The target is Omp10, an outer membrane lipoprotein from Rhizobiaceae. The site, addressed here by an antibody Fv, spans a set of β-strands and their adjoining loops.

Target sequence: MKIKTSILLLATAAALSACQSSPGPRPLPTIASAPTVDGTWSDPNGLISTFSAGKFDTRTTDGSNAILASGTYVTQPNGVVEISLFSNLKKTTSRVNCRLAGTSQLNCTADSGTQFSLARRG

Starting Fv: VH: EVQLVESGAEVKKPGSSVKVSCKASGYSLSTQNIHWVRQAPGQGLEWMGGIVRMFGYGYYAQKFQGRVTITADESTSTAYMELSSLRSEDTAVYYCAREFWQPYTIRDVWGQGTTVTVSS VL: QSALTQPASVSGSLGQSVTISCTGTSSVKLDSNWVSWYQQHPGKAPNLMIYEKTPPSGVSNRFSGSKSGNTASLTISGLQAEDEADYYCSSPADDGLRVFGGGTKLTVL

Here is the predicted structure of the unmutated complex.
Amino acid sequence: MKIKTSILLLATAAALSACQSSPGPRPLPTIASAPTVDGTWSDPNGLISTFSAGKFDTRTTDGSNAILASGTYVTQPNGVVEISLFSNLKKTTSRVNCRLAGTSQLNCTADSGTQFSLARRG
Amino acid sequence: EVQLVESGAEVKKPGSSVKVSCKASGYSLSTQNIHWVRQAPGQGLEWMGGIVRMFGYGYYAQKFQGRVTITADESTSTAYMELSSLRSEDTAVYYCAREFWQPYTIRDVWGQGTTVTVSS
Amino acid sequence: QSALTQPASVSGSLGQSVTISCTGTSSVKLDSNWVSWYQQHPGKAPNLMIYEKTPPSGVSNRFSGSKSGNTASLTISGLQAEDEADYYCSSPADDGLRVFGGGTKLTVL
Repeated sequence: MKIKTSILLLATAAALSACQSSPGPRPLPTIASAPTVDGTWSDPNGLISTFSAGKFDTRTTDGSNAILASGTYVTQPNGVVEISLFSNLKKTTSRVNCRLAGTSQLNCTADSGTQFSLARRG
Repeated sequence: EVQLVESGAEVKKPGSSVKVSCKASGYSLSTQNIHWVRQAPGQGLEWMGGIVRMFGYGYYAQKFQGRVTITADESTSTAYMELSSLRSEDTAVYYCAREFWQPYTIRDVWGQGTTVTVSS
Repeated sequence: QSALTQPASVSGSLGQSVTISCTGTSSVKLDSNWVSWYQQHPGKAPNLMIYEKTPPSGVSNRFSGSKSGNTASLTISGLQAEDEADYYCSSPADDGLRVFGGGTKLTVL
């Protein structure tokens, strides 16, 4: 019975093919670029907001280290940073649009119309 | 235009409480932060606390924690600051204030100040 | 509890420039936090003159702010009589609270 032996050899070849992956893209060389929102920011009341890898959170600094809000952000081509955040105290989701003012200030307006600014901590 | 109007002057006895109101006109408090600052006669400015509307978070300067309560009534666009257990050193002018953001700039709006006198 | 140190007074002549300093502490680090400057005339509420380094809309560009290390500075160029006032710096402290400096009285000669 010659047919059963050939099937086993084909199964082995298919398993090796399933492990192939493409190489990831290489990082492009960079020249000093415009400032980004990434990093740590404080508000006038010392709350700390962190932007990293599309993730956002805001924490207290009064010793409790409570997370007041968390969410995601995307920077649009026109420079507007769109944030989708959930407020832990209010139990609501908000959208916030921010824009850098220079390198160290971030001016924000929530969809509720609430306005605030952040200073880069560093 | 955008304005903050505070309640009138008050004379209080030691150990009592005072509640100062701050009514916003031309905008809704539901969208704005309100901060409180006081100034004793001949002295500098002192932050007392405020409300961060984005998060529903109230903050109070450590000096005033336990004695100060800051609230807002969104239906009347009025913020309140209540200071309890008053002493003579609480005699001051009490201001409410907010920062008003425009695209690419800022300005502030202050109440006219409320004089609170604490005397026996 | 002023954790920001300002000179008590400064003076300058009409048309000249003056600089008012504001120095933080280990708990109020001005090089890592935003700094604001307020002007107050006698009997009036304060008014924001500088947010970080630049004046708000409607405030003259004769007013400018800068920072170096843990010291912030307000510079007023082309001094005018109406610049005579008290000036306060403000910044958040590490305990999550705003603080004011002790204030500086500017006299225009």

Every structure and outcome here comes from prediction rather than measurement. Binder residues carry H: (heavy) or L: (light) and are numbered sequentially along each chain; target residues have no prefix. Each variant is built from and compared with the incumbent, the best design so far.

## Variant 1

H:phenylalanine 55 to leucine, H:tyrosine 57 to phenylalanine, H:arginine 98 to lysine and L:tyrosine 51 to arginine give a large predicted loss. In the incumbent's CDR-H2, H:Phe55 rests on a mostly nonpolar patch of Leu47, Thr58, Leu68 and Ala69, while H:Tyr57 covers Leu47, Thr60, Leu68 and Leu89. Leucine may fill the patch less well, but the variant cannot be placed reliably, leaving the cause open.

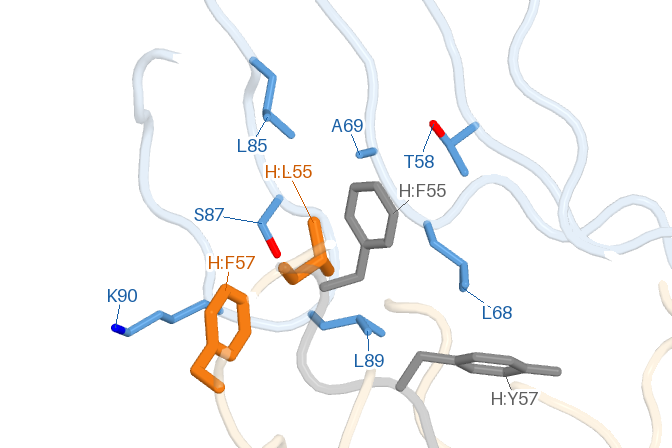
H:Phenylalanine 55 to leucine and H:tyrosine 57 to phenylalanine near Leu68 and Leu89, with old side chains gray, new ones orange and target residues blue. Dashes in these pictures mark polar contacts in a single prediction; the discussion ignores those that don't recur across predictions.

## Variant 2

The calculation strongly disfavors H:threonine 31 to histidine, H:methionine 54 to asparagine, H:phenylalanine 55 to histidine and L:asparagine 33 to glutamate. H:Met54 ordinarily lies among Leu85, Val96, Ala110 and Phe116. No dependable complex emerges, plausibly because polar groups at H:54 and H:55 are costly to bury against hydrocarbon.

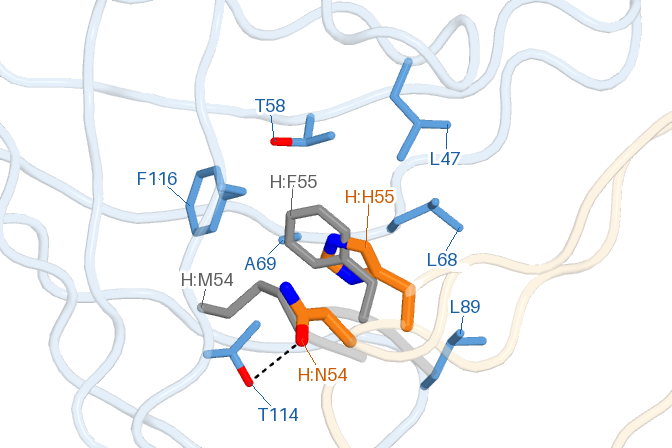
H:Phenylalanine 55 to histidine and H:methionine 54 to asparagine near Leu47, Leu68 and Phe116.

## Variant 3

H:threonine 31 to lysine, H:tyrosine 57 to threonine, H:phenylalanine 100 to serine and L:aspartate 31 to asparagine are expected to reduce affinity sharply. Threonine probably cannot span the leucines that H:Tyr57 covers, and lysine may fit poorly where H:Thr31 meets Gly113 and Thr114. The variant's own binding geometry is unresolved.

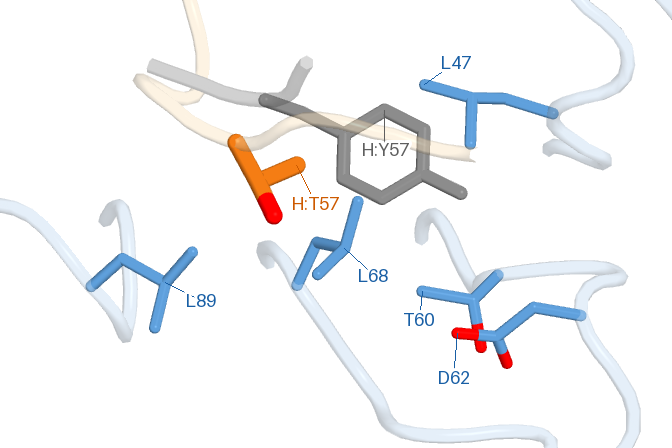
H:Tyrosine 57 to threonine near Thr60, Leu68 and Leu89.

## Variant 4

With H:arginine 53 to leucine, H:phenylalanine 55 to glutamate, H:tryptophan 101 to serine and L:arginine 98 to tyrosine, the Fv is far less likely to bind, by the model. It finds no convincing orientation. Glutamate would bring charge to the Leu47 patch, while serine removes the CDR-H3 ring lying against Asn107, Gln115, Phe116 and Ser117. Either could be costly.

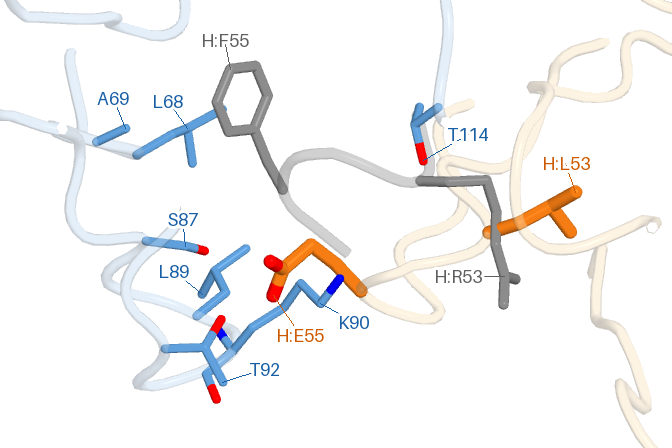
H:Phenylalanine 55 to glutamate and H:arginine 53 to leucine, overlaid on the incumbent's pose near Leu68 and Lys90.

## Variant 5

H:valine 52 to isoleucine, H:tryptophan 101 to tyrosine, L:lysine 29 to aspartate and L:tryptophan 34 to phenylalanine give a large predicted gain, and all four are carried forward. The longer H:Ile52 keeps Leu47 and reaches Asn45. H:Tyr101 retains Gln115 and Phe116, meets Pro44 and hydrogen-bonds to Asn45. In CDR-L1, L:Phe34 adds Ser42, Ser117 and Leu118 to the existing contacts with Asp43, Pro44 and Ala119. L:Asp29 has no persistent partner.

The smaller rings may seat better around Pro44, outweighing H:Met54's lost contacts with Val96 and Ala110, though no substitution can be credited alone.

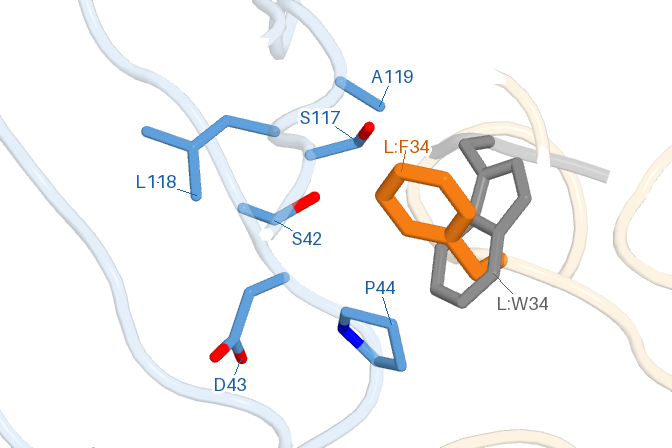
L:Tryptophan 34 to phenylalanine near Asp43, Pro44 and Ala119.

## Variant 6

The calculation favors H:methionine 54 to phenylalanine with L:aspartate 95 to asparagine, and both enter the incumbent. H:54 trades Phe116 for Leu85, a nonpolar partner that may suit a rigid ring. L:Asn95 sheds a negative charge beside Asp62 while preserving their main-chain hydrogen bond, possibly easing repulsion. Meanwhile H:Asn33 replaces H:Tyr59 in bonding to Asn45.

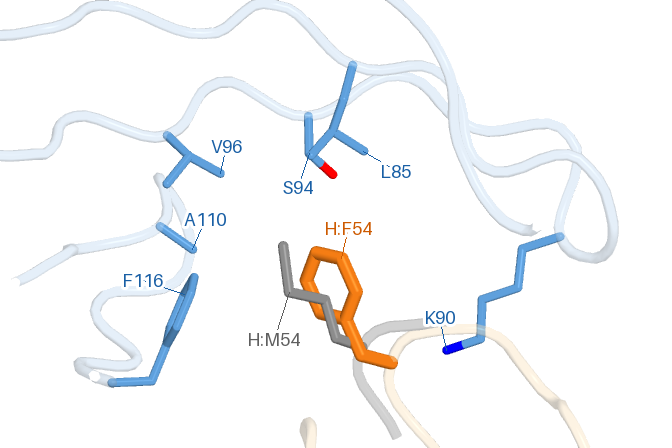
H:Methionine 54 to phenylalanine near Leu85 and Phe116.

## Variant 7

H:phenylalanine 54 to tryptophan, H:phenylalanine 55 to leucine, H:tyrosine 104 to histidine and L:asparagine 95 to serine are expected to reduce affinity greatly. Tryptophan reaches more of the target, adding Phe56, Thr114 and Phe116. However, H:Leu55 keeps only Leu68 of its patch, albeit with a new backbone bond to Ser87. H:104 leaves Asn107, and H:Tyr57 loses hydrogen bonds to Asp62 and Ser64. Extra packing at one position apparently cannot repay these losses.

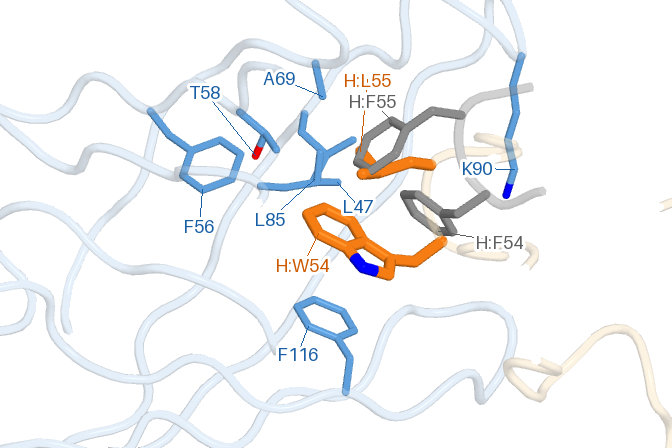
H:Phenylalanine 55 to leucine and H:phenylalanine 54 to tryptophan near Leu47, Leu85 and Phe116.

## Variant 8

H:phenylalanine 55 to tyrosine and H:glycine 56 to aspartate leave predicted affinity about the same, so the incumbent stays. Tyrosine preserves the packing on Leu47, Thr58, Leu68 and Ala69, suggesting that the six-membered aromatic ring is what matters. H:Asp56 settles against Lys90, with no evident net benefit despite their opposite charges.

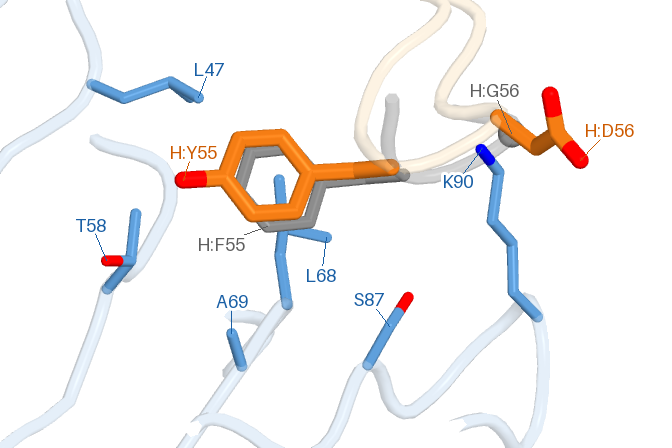
H:Phenylalanine 55 to tyrosine and H:glycine 56 to aspartate near Leu68 and Lys90.

## Variant 9

Combining H:phenylalanine 54 to tyrosine, H:phenylalanine 55 to serine, H:isoleucine 106 to valine and L:asparagine 95 to glycine produces a steep predicted loss. No reliable structure results. Serine is probably too small and polar to cover the Leu47 patch, and a new hydroxyl near Leu85 may add to the cost.

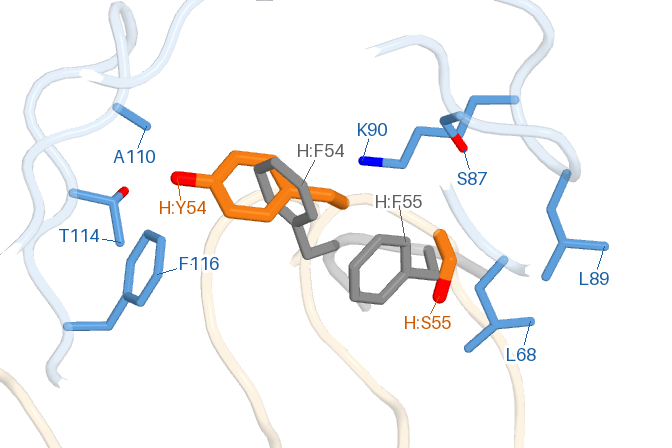
H:Phenylalanine 55 to serine and H:phenylalanine 54 to tyrosine near Leu68 and Phe116.

## Variant 10

H:glutamine 102 to glycine, H:tyrosine 104 to serine, L:serine 32 to tyrosine and L:proline 92 to valine are expected to enhance affinity, and all are kept. L:Tyr32 still lies against Arg121, and its backbone hydrogen bond moves there from Ser42. An aromatic face may suit arginine's flat cation. L:Val92 maintains the contact with Gly46.

In CDR-H3, H:Pro103 takes over Asn107 from H:104, and H:Tyr101 picks up Pro44, perhaps because smaller neighbors let the loop resettle. The combination prevails although L:Phe34 releases Ser117 and Leu118 and L:Asn95 loses its bond to Asp62.

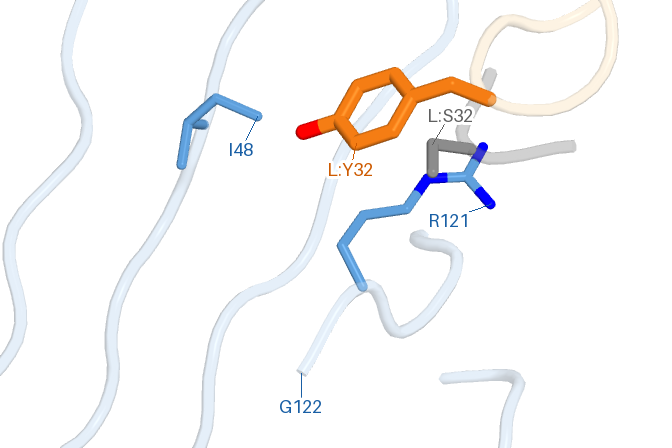
L:Serine 32 to tyrosine near Ile48 and Arg121.

## Variant 11

H:phenylalanine 54 to glutamine, H:phenylalanine 55 to threonine, H:phenylalanine 100 to serine and L:tyrosine 32 to histidine are heavily disfavored by the calculation. The complex becomes uncertain. A likely reason is the loss of both CDR-H2 phenylalanines, one from Leu85 and Ala110, the other from the Leu47 patch.

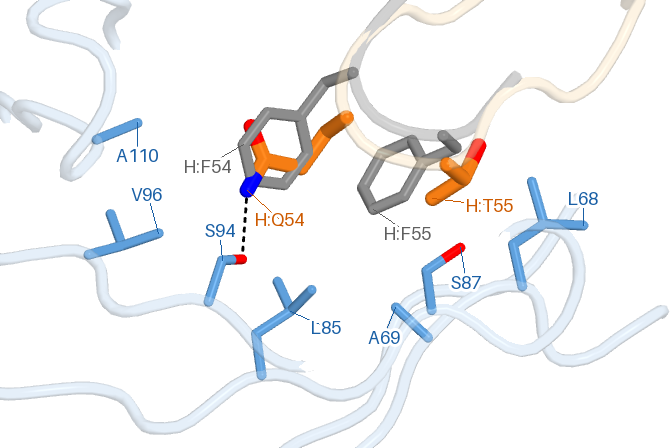
H:Phenylalanine 55 to threonine and H:phenylalanine 54 to glutamine near Leu68, Leu85 and Ala110.

## Variant 12

By the model, H:asparagine 33 to glycine, H:phenylalanine 55 to alanine, H:tyrosine 59 to proline and L:tyrosine 32 to asparagine make binding far less likely. They remove the amide that bonds to Asn45 and the rings facing Leu47 and Arg121, while proline may distort CDR-H2. Without a trustworthy structure, these remain candidate causes.

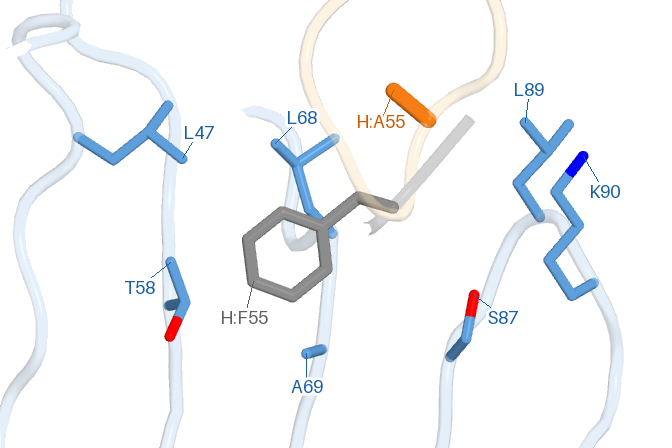
H:Phenylalanine 55 to alanine near Leu47, Thr58, Leu68 and Ala69.

## Variant 13

H:asparagine 33 to serine, H:glycine 58 to leucine, H:phenylalanine 100 to leucine and H:glycine 102 to arginine bring a large predicted loss. H:Ser33 only grazes Asn45, apparently too short to keep the hydrogen bond. H:Arg102 gains packing against Gln115, but neither leucine engages the target consistently. Replacing the glycines may also strain the backbone, which contacts alone cannot show.

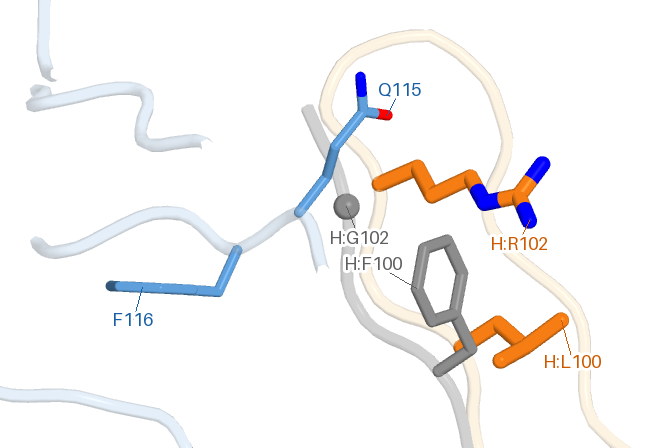
H:Glycine 102 to arginine and H:phenylalanine 100 to leucine near Gln115 and Phe116.

## Variant 14

H:asparagine 33 to glycine, H:glycine 102 to lysine, L:valine 92 to aspartate and L:leucine 97 to arginine are strongly disfavored by the calculation. No credible binding mode appears. Asn45 again loses its partner side chain, and charges replace the nonpolar CDR-L3 groups against Gly46 and Asp62. Any attraction between arginine and Asp62 seems insufficient to compensate.

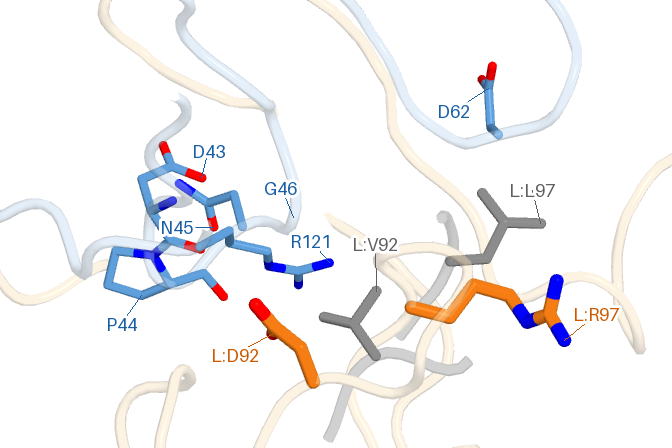
L:Valine 92 to aspartate and L:leucine 97 to arginine near Gly46 and Asp62.

## The resulting design

Variant 10, which includes the substitutions of variants 5 and 6, is the best overall, with a confidently modelled interface and a large predicted gain over the start.

Final Fv: VH: EVQLVESGAEVKKPGSSVKVSCKASGYSLSTQNIHWVRQAPGQGLEWMGGIIRFFGYGYYAQKFQGRVTITADESTSTAYMELSSLRSEDTAVYYCAREFYGPSTIRDVWGQGTTVTVSS VL: QSALTQPASVSGSLGQSVTISCTGTSSVDLDYNFVSWYQQHPGKAPNLMIYEKTPPSGVSNRFSGSKSGNTASLTISGLQAEDEADYYCSSVADNGLRVFGGGTKLTVL

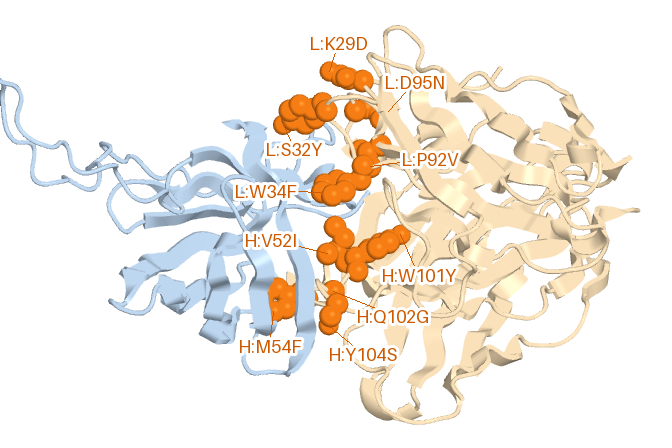
The final complex, with the target pale blue, the binder pale orange and side chains that differ from the start as orange spheres.

The predictions favor an aromatic CDR-H2 over Omp10's nonpolar strands: phenylalanine at H:54 against Leu85 and Ala110, phenylalanine or tyrosine at H:55 on the Leu47 patch, and tyrosine at H:57, which both packs and bonds to Asp62 and Ser64. Around Pro44, Asn45 and Gly46, they favor a hydrogen-bonding asparagine at H:33, aliphatic side chains at H:52 and L:92, and single rings at H:101 and L:34. Tyrosine at L:32 faces Arg121, and small residues flank H:Pro103.

The calculations argue against small, aliphatic or strongly polar residues at H:55, amides at H:54, and shortening H:Asn33 or H:Tyr57. Because every variant combines substitutions, each of these preferences is an inference.